Target, a polymerase nucleotidyl transferase domain-containing protein from Bacteroidota: MIEKSIILGLILKIANSINPDKIFLIGSYASGNANNDSDIDLLVIKETKEPKYKRSIEIQRLLIGTKLPVDVVVYTNEEFEKEKNKNYSFVNVAIQDAQLMYERK

Starting nanobody (VHH): QVQLQESGGGLVQAGGSLRLSCAASGSISSIDNSGWYRQAPGKQREFVAISVGGIIDYAGSVKGRFTISRDNAKNTVYLQMNSLEPEDTAVYYCNVYDNLVGYWGQGTQVTVSA

Computed backbone of the complex, before any changes:
Amino acid sequence: MIEKSIILGLILKIANSINPDKIFLIGSYASGNANNDSDIDLLVIKETKEPKYKRSIEIQRLLIGTKLPVDVVVYTNEEFEKEKNKNYSFVNVAIQDAQLMYERK
Amino acid sequence: QVQLQESGGGLVQAGGSLRLSCAASGSISSIDNSGWYRQAPGKQREFVAISVGGIIDYAGSVKGRFTISRDNAKNTVYLQMNSLEPEDTAVYYCNVYDNLVGYWGQGTQVTVSA
């Protein structure tokens, strides 16, 4: 399992590079159910005009040297607010145990 | 409410050394999660060093030459820069993460002459 300090350091590298609105830790690391095979799952809230499938490319390039198993999804604030109230949406499920780790003021 | 003040920049010849300081004041509770970034003219700001929970990482271009440290009693973060090269010329910014928020200083200029 990956230490929390390593996860936070990763989150701060992302935040300081792309200047998002928020970063949540989600999935098994957020719920406390992580094992040795678990990925670090991050939900990033950032304003962007890019289509969803392109949004994580810059972040993945930033993370290549870390060799850590990270999955990143990027939502705009409008998309996040709409989706978190839809039953069975990815966001609705992910936010249940999510930990807010970074917020731009 | 939180202020970060960098100092220690200046002009130095290649091969020289500088130590940057970043003094934190105001309503900050901890400097344990801190880092340094830099921005050269016409370039994007780039990562230099970070310390989070005692785990330290450096950009590949500065590894072995730069050292991040802190003095909690003085609420001050440091960057020791050795074997400076002209490519290290930039404005250096301190960053501190506290209570979910990242704070930035105003920057200090480092100029390395050939």

The site comprised a target helix (S5 to N16), a strand (L100 to E103) and neighboring loop residues. The nanobody initially met the helix through CDR2, CDR3 and framework residues, and the strand through CDR3. Numbering is sequential along each chain, and mutations always refer to the binder. Nothing was tested at the bench: all structures and effects on binding were model predictions. Each mutant was compared with the parent, the best design up to that point.

N33→S in CDR1 with N95→D in CDR3 was computed to be strongly unfavorable. Binder N33 had only grazed target L8, while N95 had hydrogen-bonded to target N16. Aspartate lacks the amide donor and adds charge, a possible cause, but the mutant could not be placed reliably.

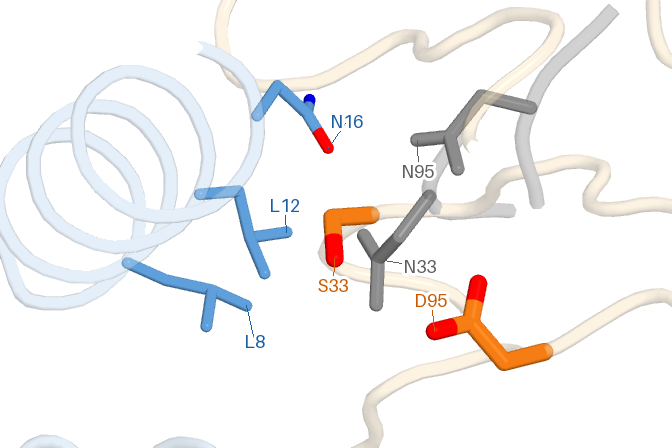
N33→S and N95→D near target L8, L12 and N16, with old side chains in gray, new ones in orange and target residues in blue. In every panel, a dashed line is a polar contact in that particular model; the discussion ignores those that don't recur across predictions.

I31→V in CDR1 with G102→S in CDR3 was computed to be favorable, and this became the parent. Position 31 made no stable contact in either form. Binder G102 had brushed target Y102, whereas serine hydrogen-bonded to target N16. That bond may have outweighed the accompanying loss of packing between binder Y97 and target Y102, although neither mutation was tested alone.

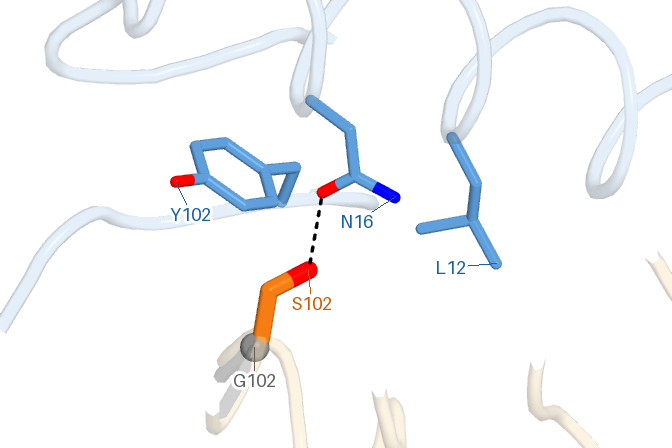
G102→S with target L12, N16 and Y102.

For N95→H with S102→P, the computed effect was highly unfavorable. Both original side chains had hydrogen-bonded to target N16. Proline has no hydroxyl and constrains the backbone, and histidine has a different shape from asparagine; either might explain why no credible complex emerged.

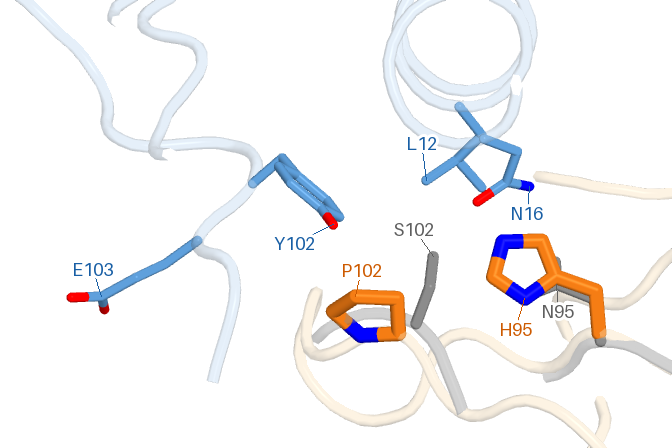
S102→P and N95→H, overlaid on the parent's pose, with target L12, N16, Y102 and E103.

Combining I55→V in CDR2 with Y97→D in CDR3 was computed to be very unfavorable. Binder I55 had rested on target S5 and I6, while Y97 had covered target L8 and L12 and hydrogen-bonded to the backbone of target M101. The pose became uncertain, perhaps because a short, charged side chain suits those leucines poorly.

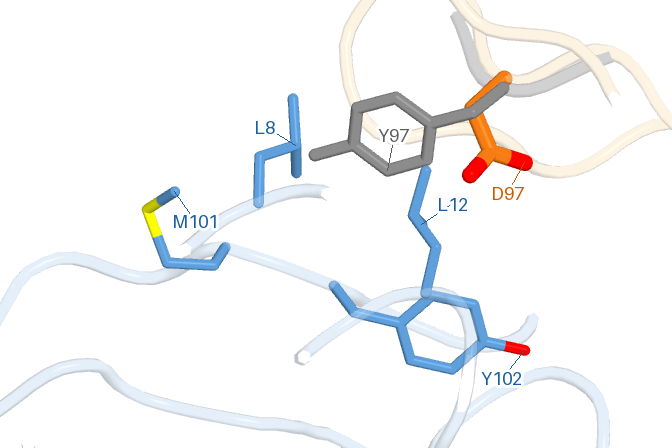
Y97→D, overlaid on the parent's pose, with target L8, L12, M101 and Y102.

A mutant carrying V52→F, Y97→F, L100→W and V101→R was computed to be markedly unfavorable. In the parent, CDR2 residue V52 lay against target S5, L8 and G9. In CDR3, L100 packed against target L100 and M101 and formed a main-chain hydrogen bond with target E103, while V101 contacted target K105. Larger side chains and the missing Y97 hydroxyl were all possible causes, which the unresolved pose could not distinguish.

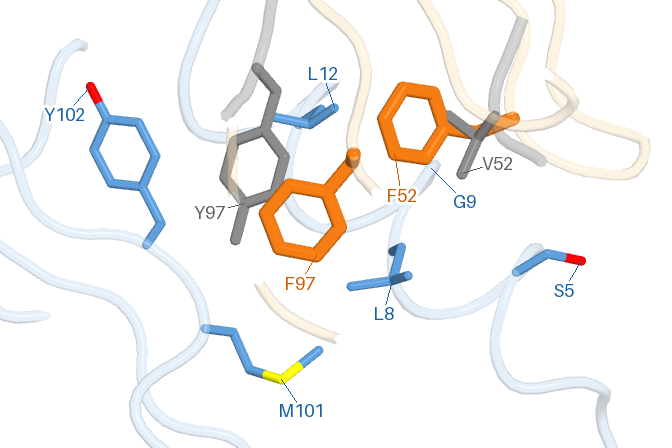
V52→F and Y97→F with target S5, L8, G9, L12, M101 and Y102.

Together, D57→N, L100→F, V101→Q and S102→T were computed to be strongly unfavorable. CDR2 residue D57 had only light contact with target K13 in this parent, whereas the other positions engaged the target strand, K105 and N16. Added bulk in CDR3 may have disturbed that fit, but no dependable pose was obtained.

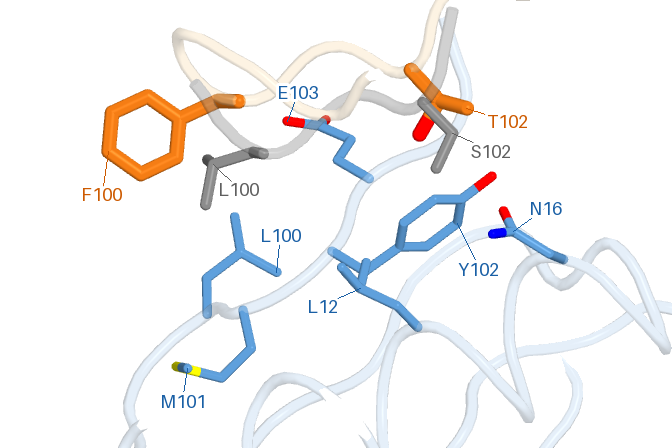
L100→F and S102→T, overlaid on the parent's pose, with target L12, N16, L100, M101, Y102 and E103.

N95→S paired with Y97→W gave a computed change that was sharply unfavorable, leaving the binding mode undefined. Serine may have been too short to reach target N16, and tryptophan may have been unable to reproduce tyrosine's bond to the target M101 backbone.

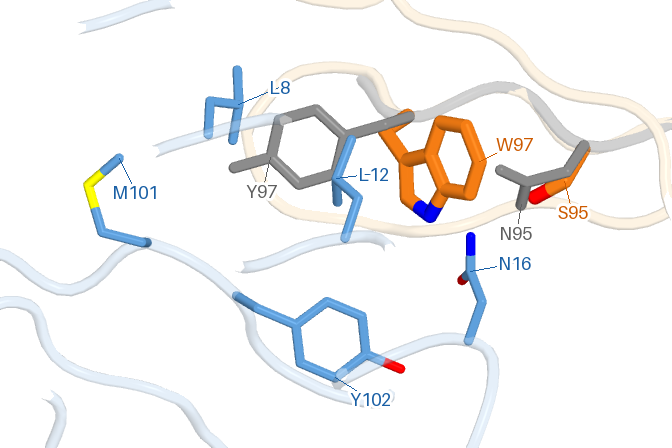
Y97→W and N95→S, overlaid on the parent's pose, with target L8, L12, N16, M101 and Y102.

I55→R with L100→F was computed to be highly unfavorable. The mutations put a long cation where isoleucine had met target S5 and I6, and a rigid ring where leucine had met the target strand. Either could have disrupted packing; the model found no convincing placement.

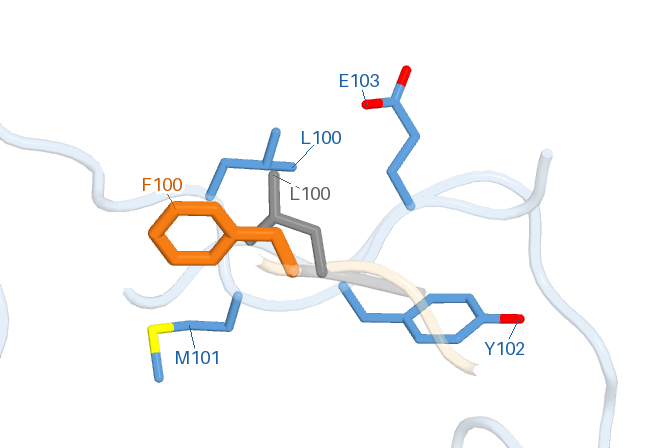
L100→F with target L100, M101, Y102 and E103.

Y97→F alone was computed to be strongly unfavorable. Phenylalanine retained the ring that had covered target L8 and L12, yet the complex was no longer predicted with confidence. As only the hydroxyl was removed, its bond to the target M101 backbone was probably an anchor, consistent with the earlier aspartate and tryptophan mutants.

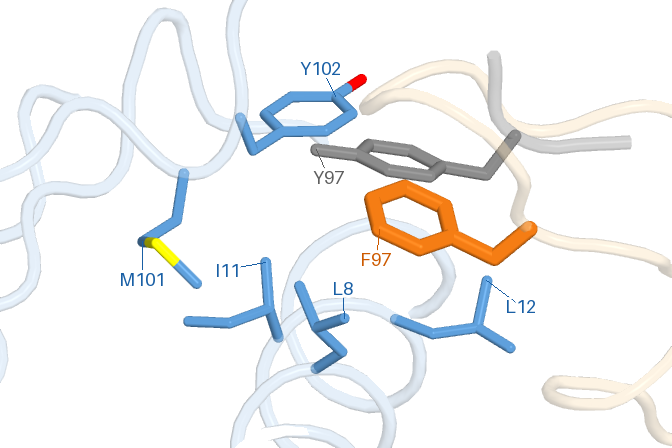
Y97→F with target L8, I11, L12, M101 and Y102.

The single mutation I55→Y was computed to be favorable and was carried forward. Tyrosine kept isoleucine's contacts with target S5 and I6 and also reached target G9. Glycine leaves a shallow patch on a helix, which the broad ring plausibly covered better.

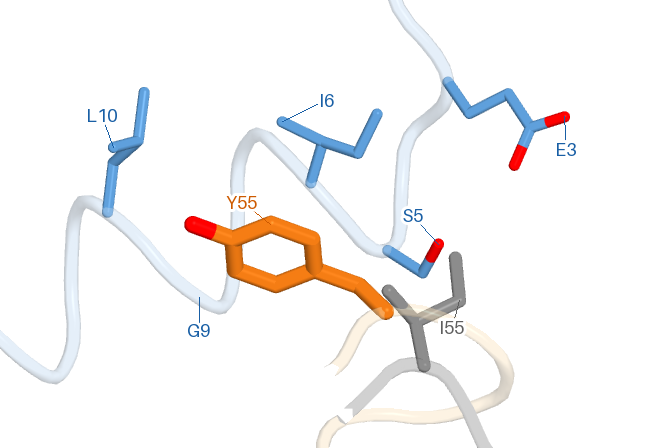
I55→Y with target E3, S5, I6, G9 and L10.

Y55→M with Y103→Q in CDR3 was computed to be unfavorable. Methionine retained target G9 but lost S5 and I6, and binder position 103 gave up a marginal contact with target K105. Reduced coverage of the helix seemed the likelier cause, although the mutations were not separated.

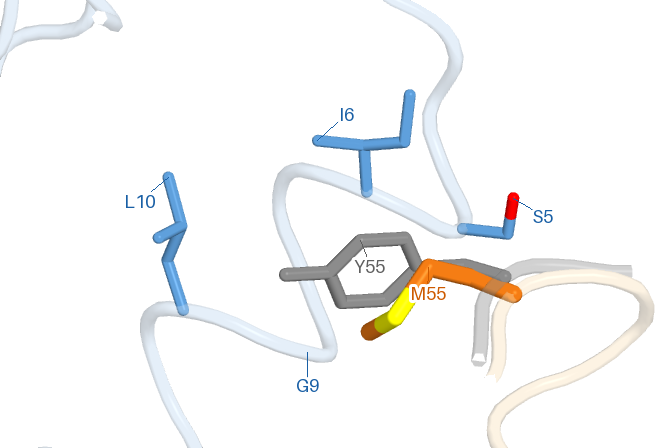
Y55→M with target S5, I6, G9 and L10.

Reverting both Y55→I and S102→G was computed to be very unfavorable. Isoleucine no longer reached target G9, and glycine exchanged the bond to target N16 for a faint contact with target Y102. Binder Y97 regained its packing against target Y102, apparently without compensating.

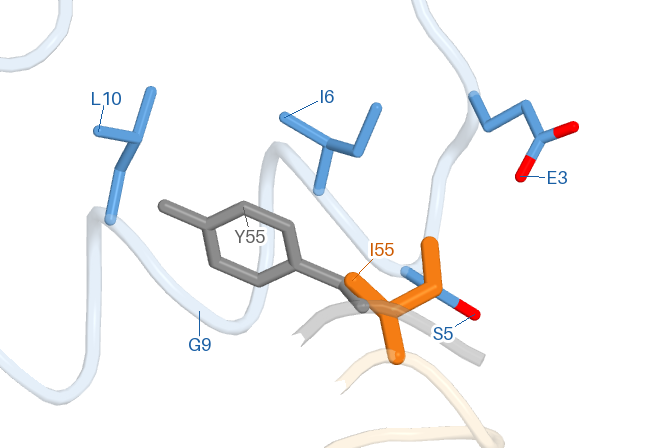
Y55→I with target E3, S5, I6, G9 and L10.

For G54→S in CDR2 with V101→R, the computed effect was favorable, giving a new parent. Serine lightly touched target E3 and S5, where glycine had made no lasting contact. Arginine preserved valine's packing against target K105 and added a salt bridge to target E103, a plausible but unisolated source of the gain.

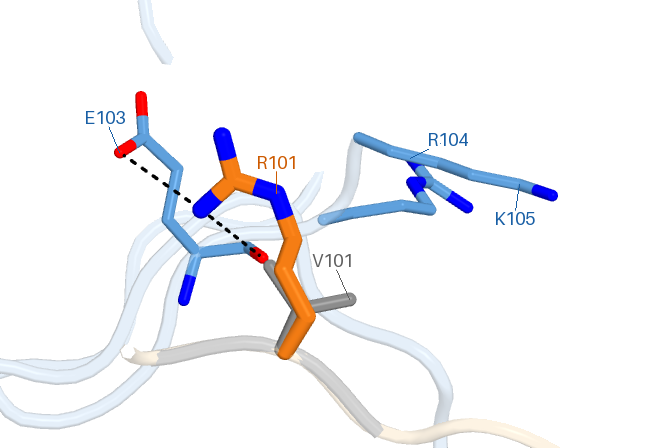
V101→R with target E103, R104 and K105.

The combination of Y55→F, D57→L, L100→K and S102→E was computed to be markedly unfavorable. It removed the Y55 hydroxyl and the carboxylate that in this parent formed a salt bridge with target K13. It also put charges at positions that had met the target's hydrophobic strand residues and N16. With no trustworthy pose, these effects could not be apportioned.

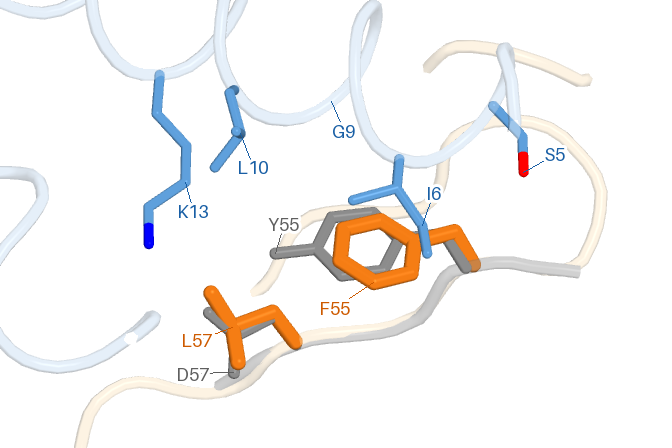
Y55→F and D57→L, overlaid on the parent's pose, with target S5, I6, G9, L10 and K13.

V52→T, N95→F, R101→Q and S102→G were jointly computed to be favorable, and all were retained. Threonine, similar in shape to valine, kept target L8 and G9 and hydrogen-bonded to the target S5 backbone. Phenylalanine replaced a hydrogen bond to target N16 with packing against target L12 and N16, and binder N33 settled against target L8. Glutamine kept target K105 but lost the E103 salt bridge, while glycine gave up its position's bond to N16. Better coverage of the helix presumably outweighed these polar losses.

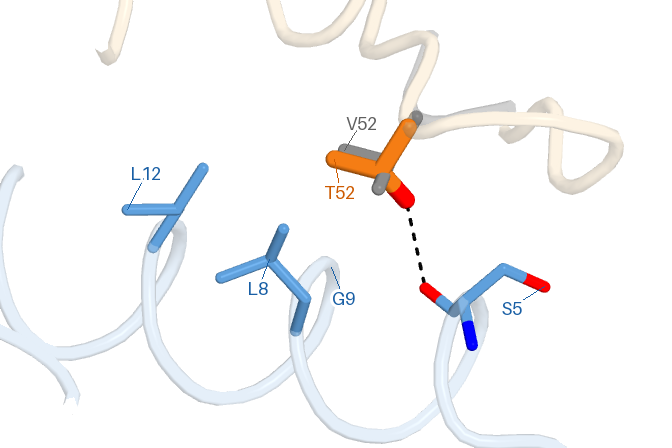
V52→T with target S5, L8, G9 and L12.

On its own, L100→W was computed to be strongly unfavorable, and no reliable complex remained. Leucine had fitted against target L100 and M101 beside its main-chain bond to target E103. The indole may have been too large to preserve that arrangement, in keeping with the phenylalanine and lysine mutants at this position.

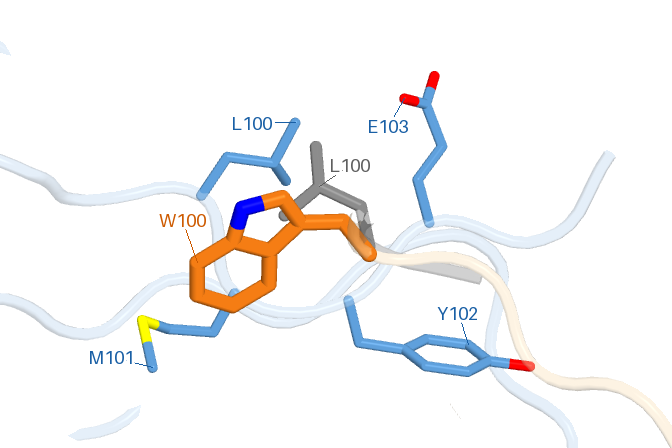
L100→W, overlaid on the parent's pose, with target L100, M101, Y102 and E103.

D57→S with Y97→D was computed to be highly unfavorable. Serine could not form the salt bridge to target K13. Aspartate removed a tyrosine that by then contacted target L8, L12, M101 and Y102 and still bonded to the M101 backbone. Either loss could have left the pose indeterminate.

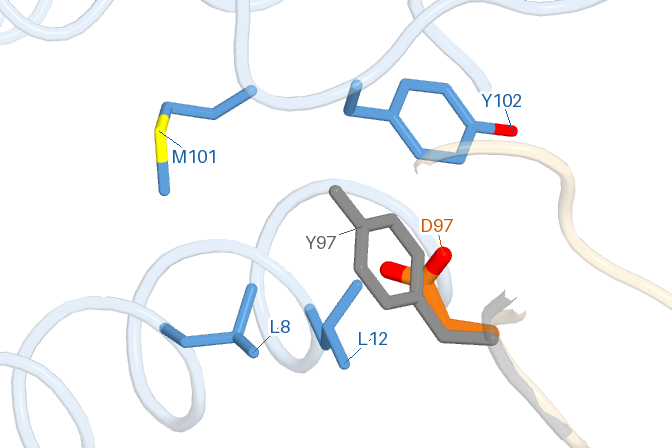
Y97→D, overlaid on the parent's pose, with target L8, L12, M101 and Y102.

The best design carried I31→V, V52→T, G54→S, I55→Y, N95→F and V101→Q. It was computed to be far more favorable than the starting nanobody, with a confidently predicted interface.

Final sequence: QVQLQESGGGLVQAGGSLRLSCAASGSISSVDNSGWYRQAPGKQREFVAISTGSYIDYAGSVKGRFTISRDNAKNTVYLQMNSLEPEDTAVYYCFVYDNLQGYWGQGTQVTVSA

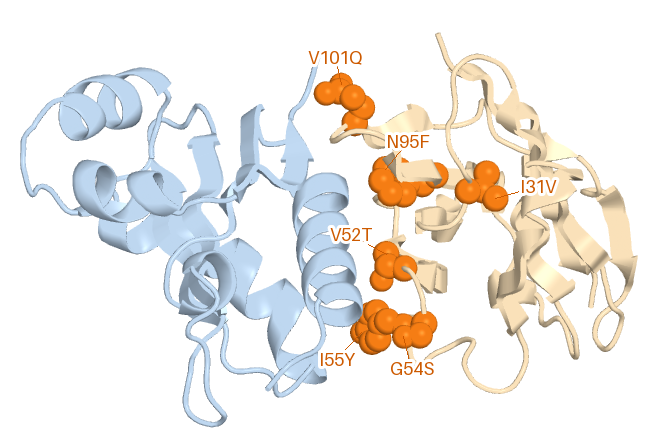
The final complex, with the target in pale blue, the binder in pale orange and side chains that differ from the start as orange spheres.

Overall, the predictions favored a binder that covered the target helix while holding the adjacent strand through backbone hydrogen bonds. The clearest preferences were tyrosine at binder position 97, spanning target L8 and L12 and bonding to M101; leucine at 100, against the strand; and tyrosine at 55, over target S5, I6 and G9. Threonine at 52 and phenylalanine at 95 were favored only as part of a group. Aspartate at 57 complemented target K13, though it was never changed alone. The unaltered binder residues Y37, R45 and W104 met target N16, F47 met K13, and I50 met G9 and L12.

Binder positions 101 and 102 appeared more flexible, since their polar bonds to target E103 and N16 could be surrendered alongside other gains. The predictions argued most directly against removing the Y97 hydroxyl or placing tryptophan at 100. Less directly, they disfavored other bulky or charged replacements at 100, aspartate beside the target's helical leucines, and loss of the acid facing target K13.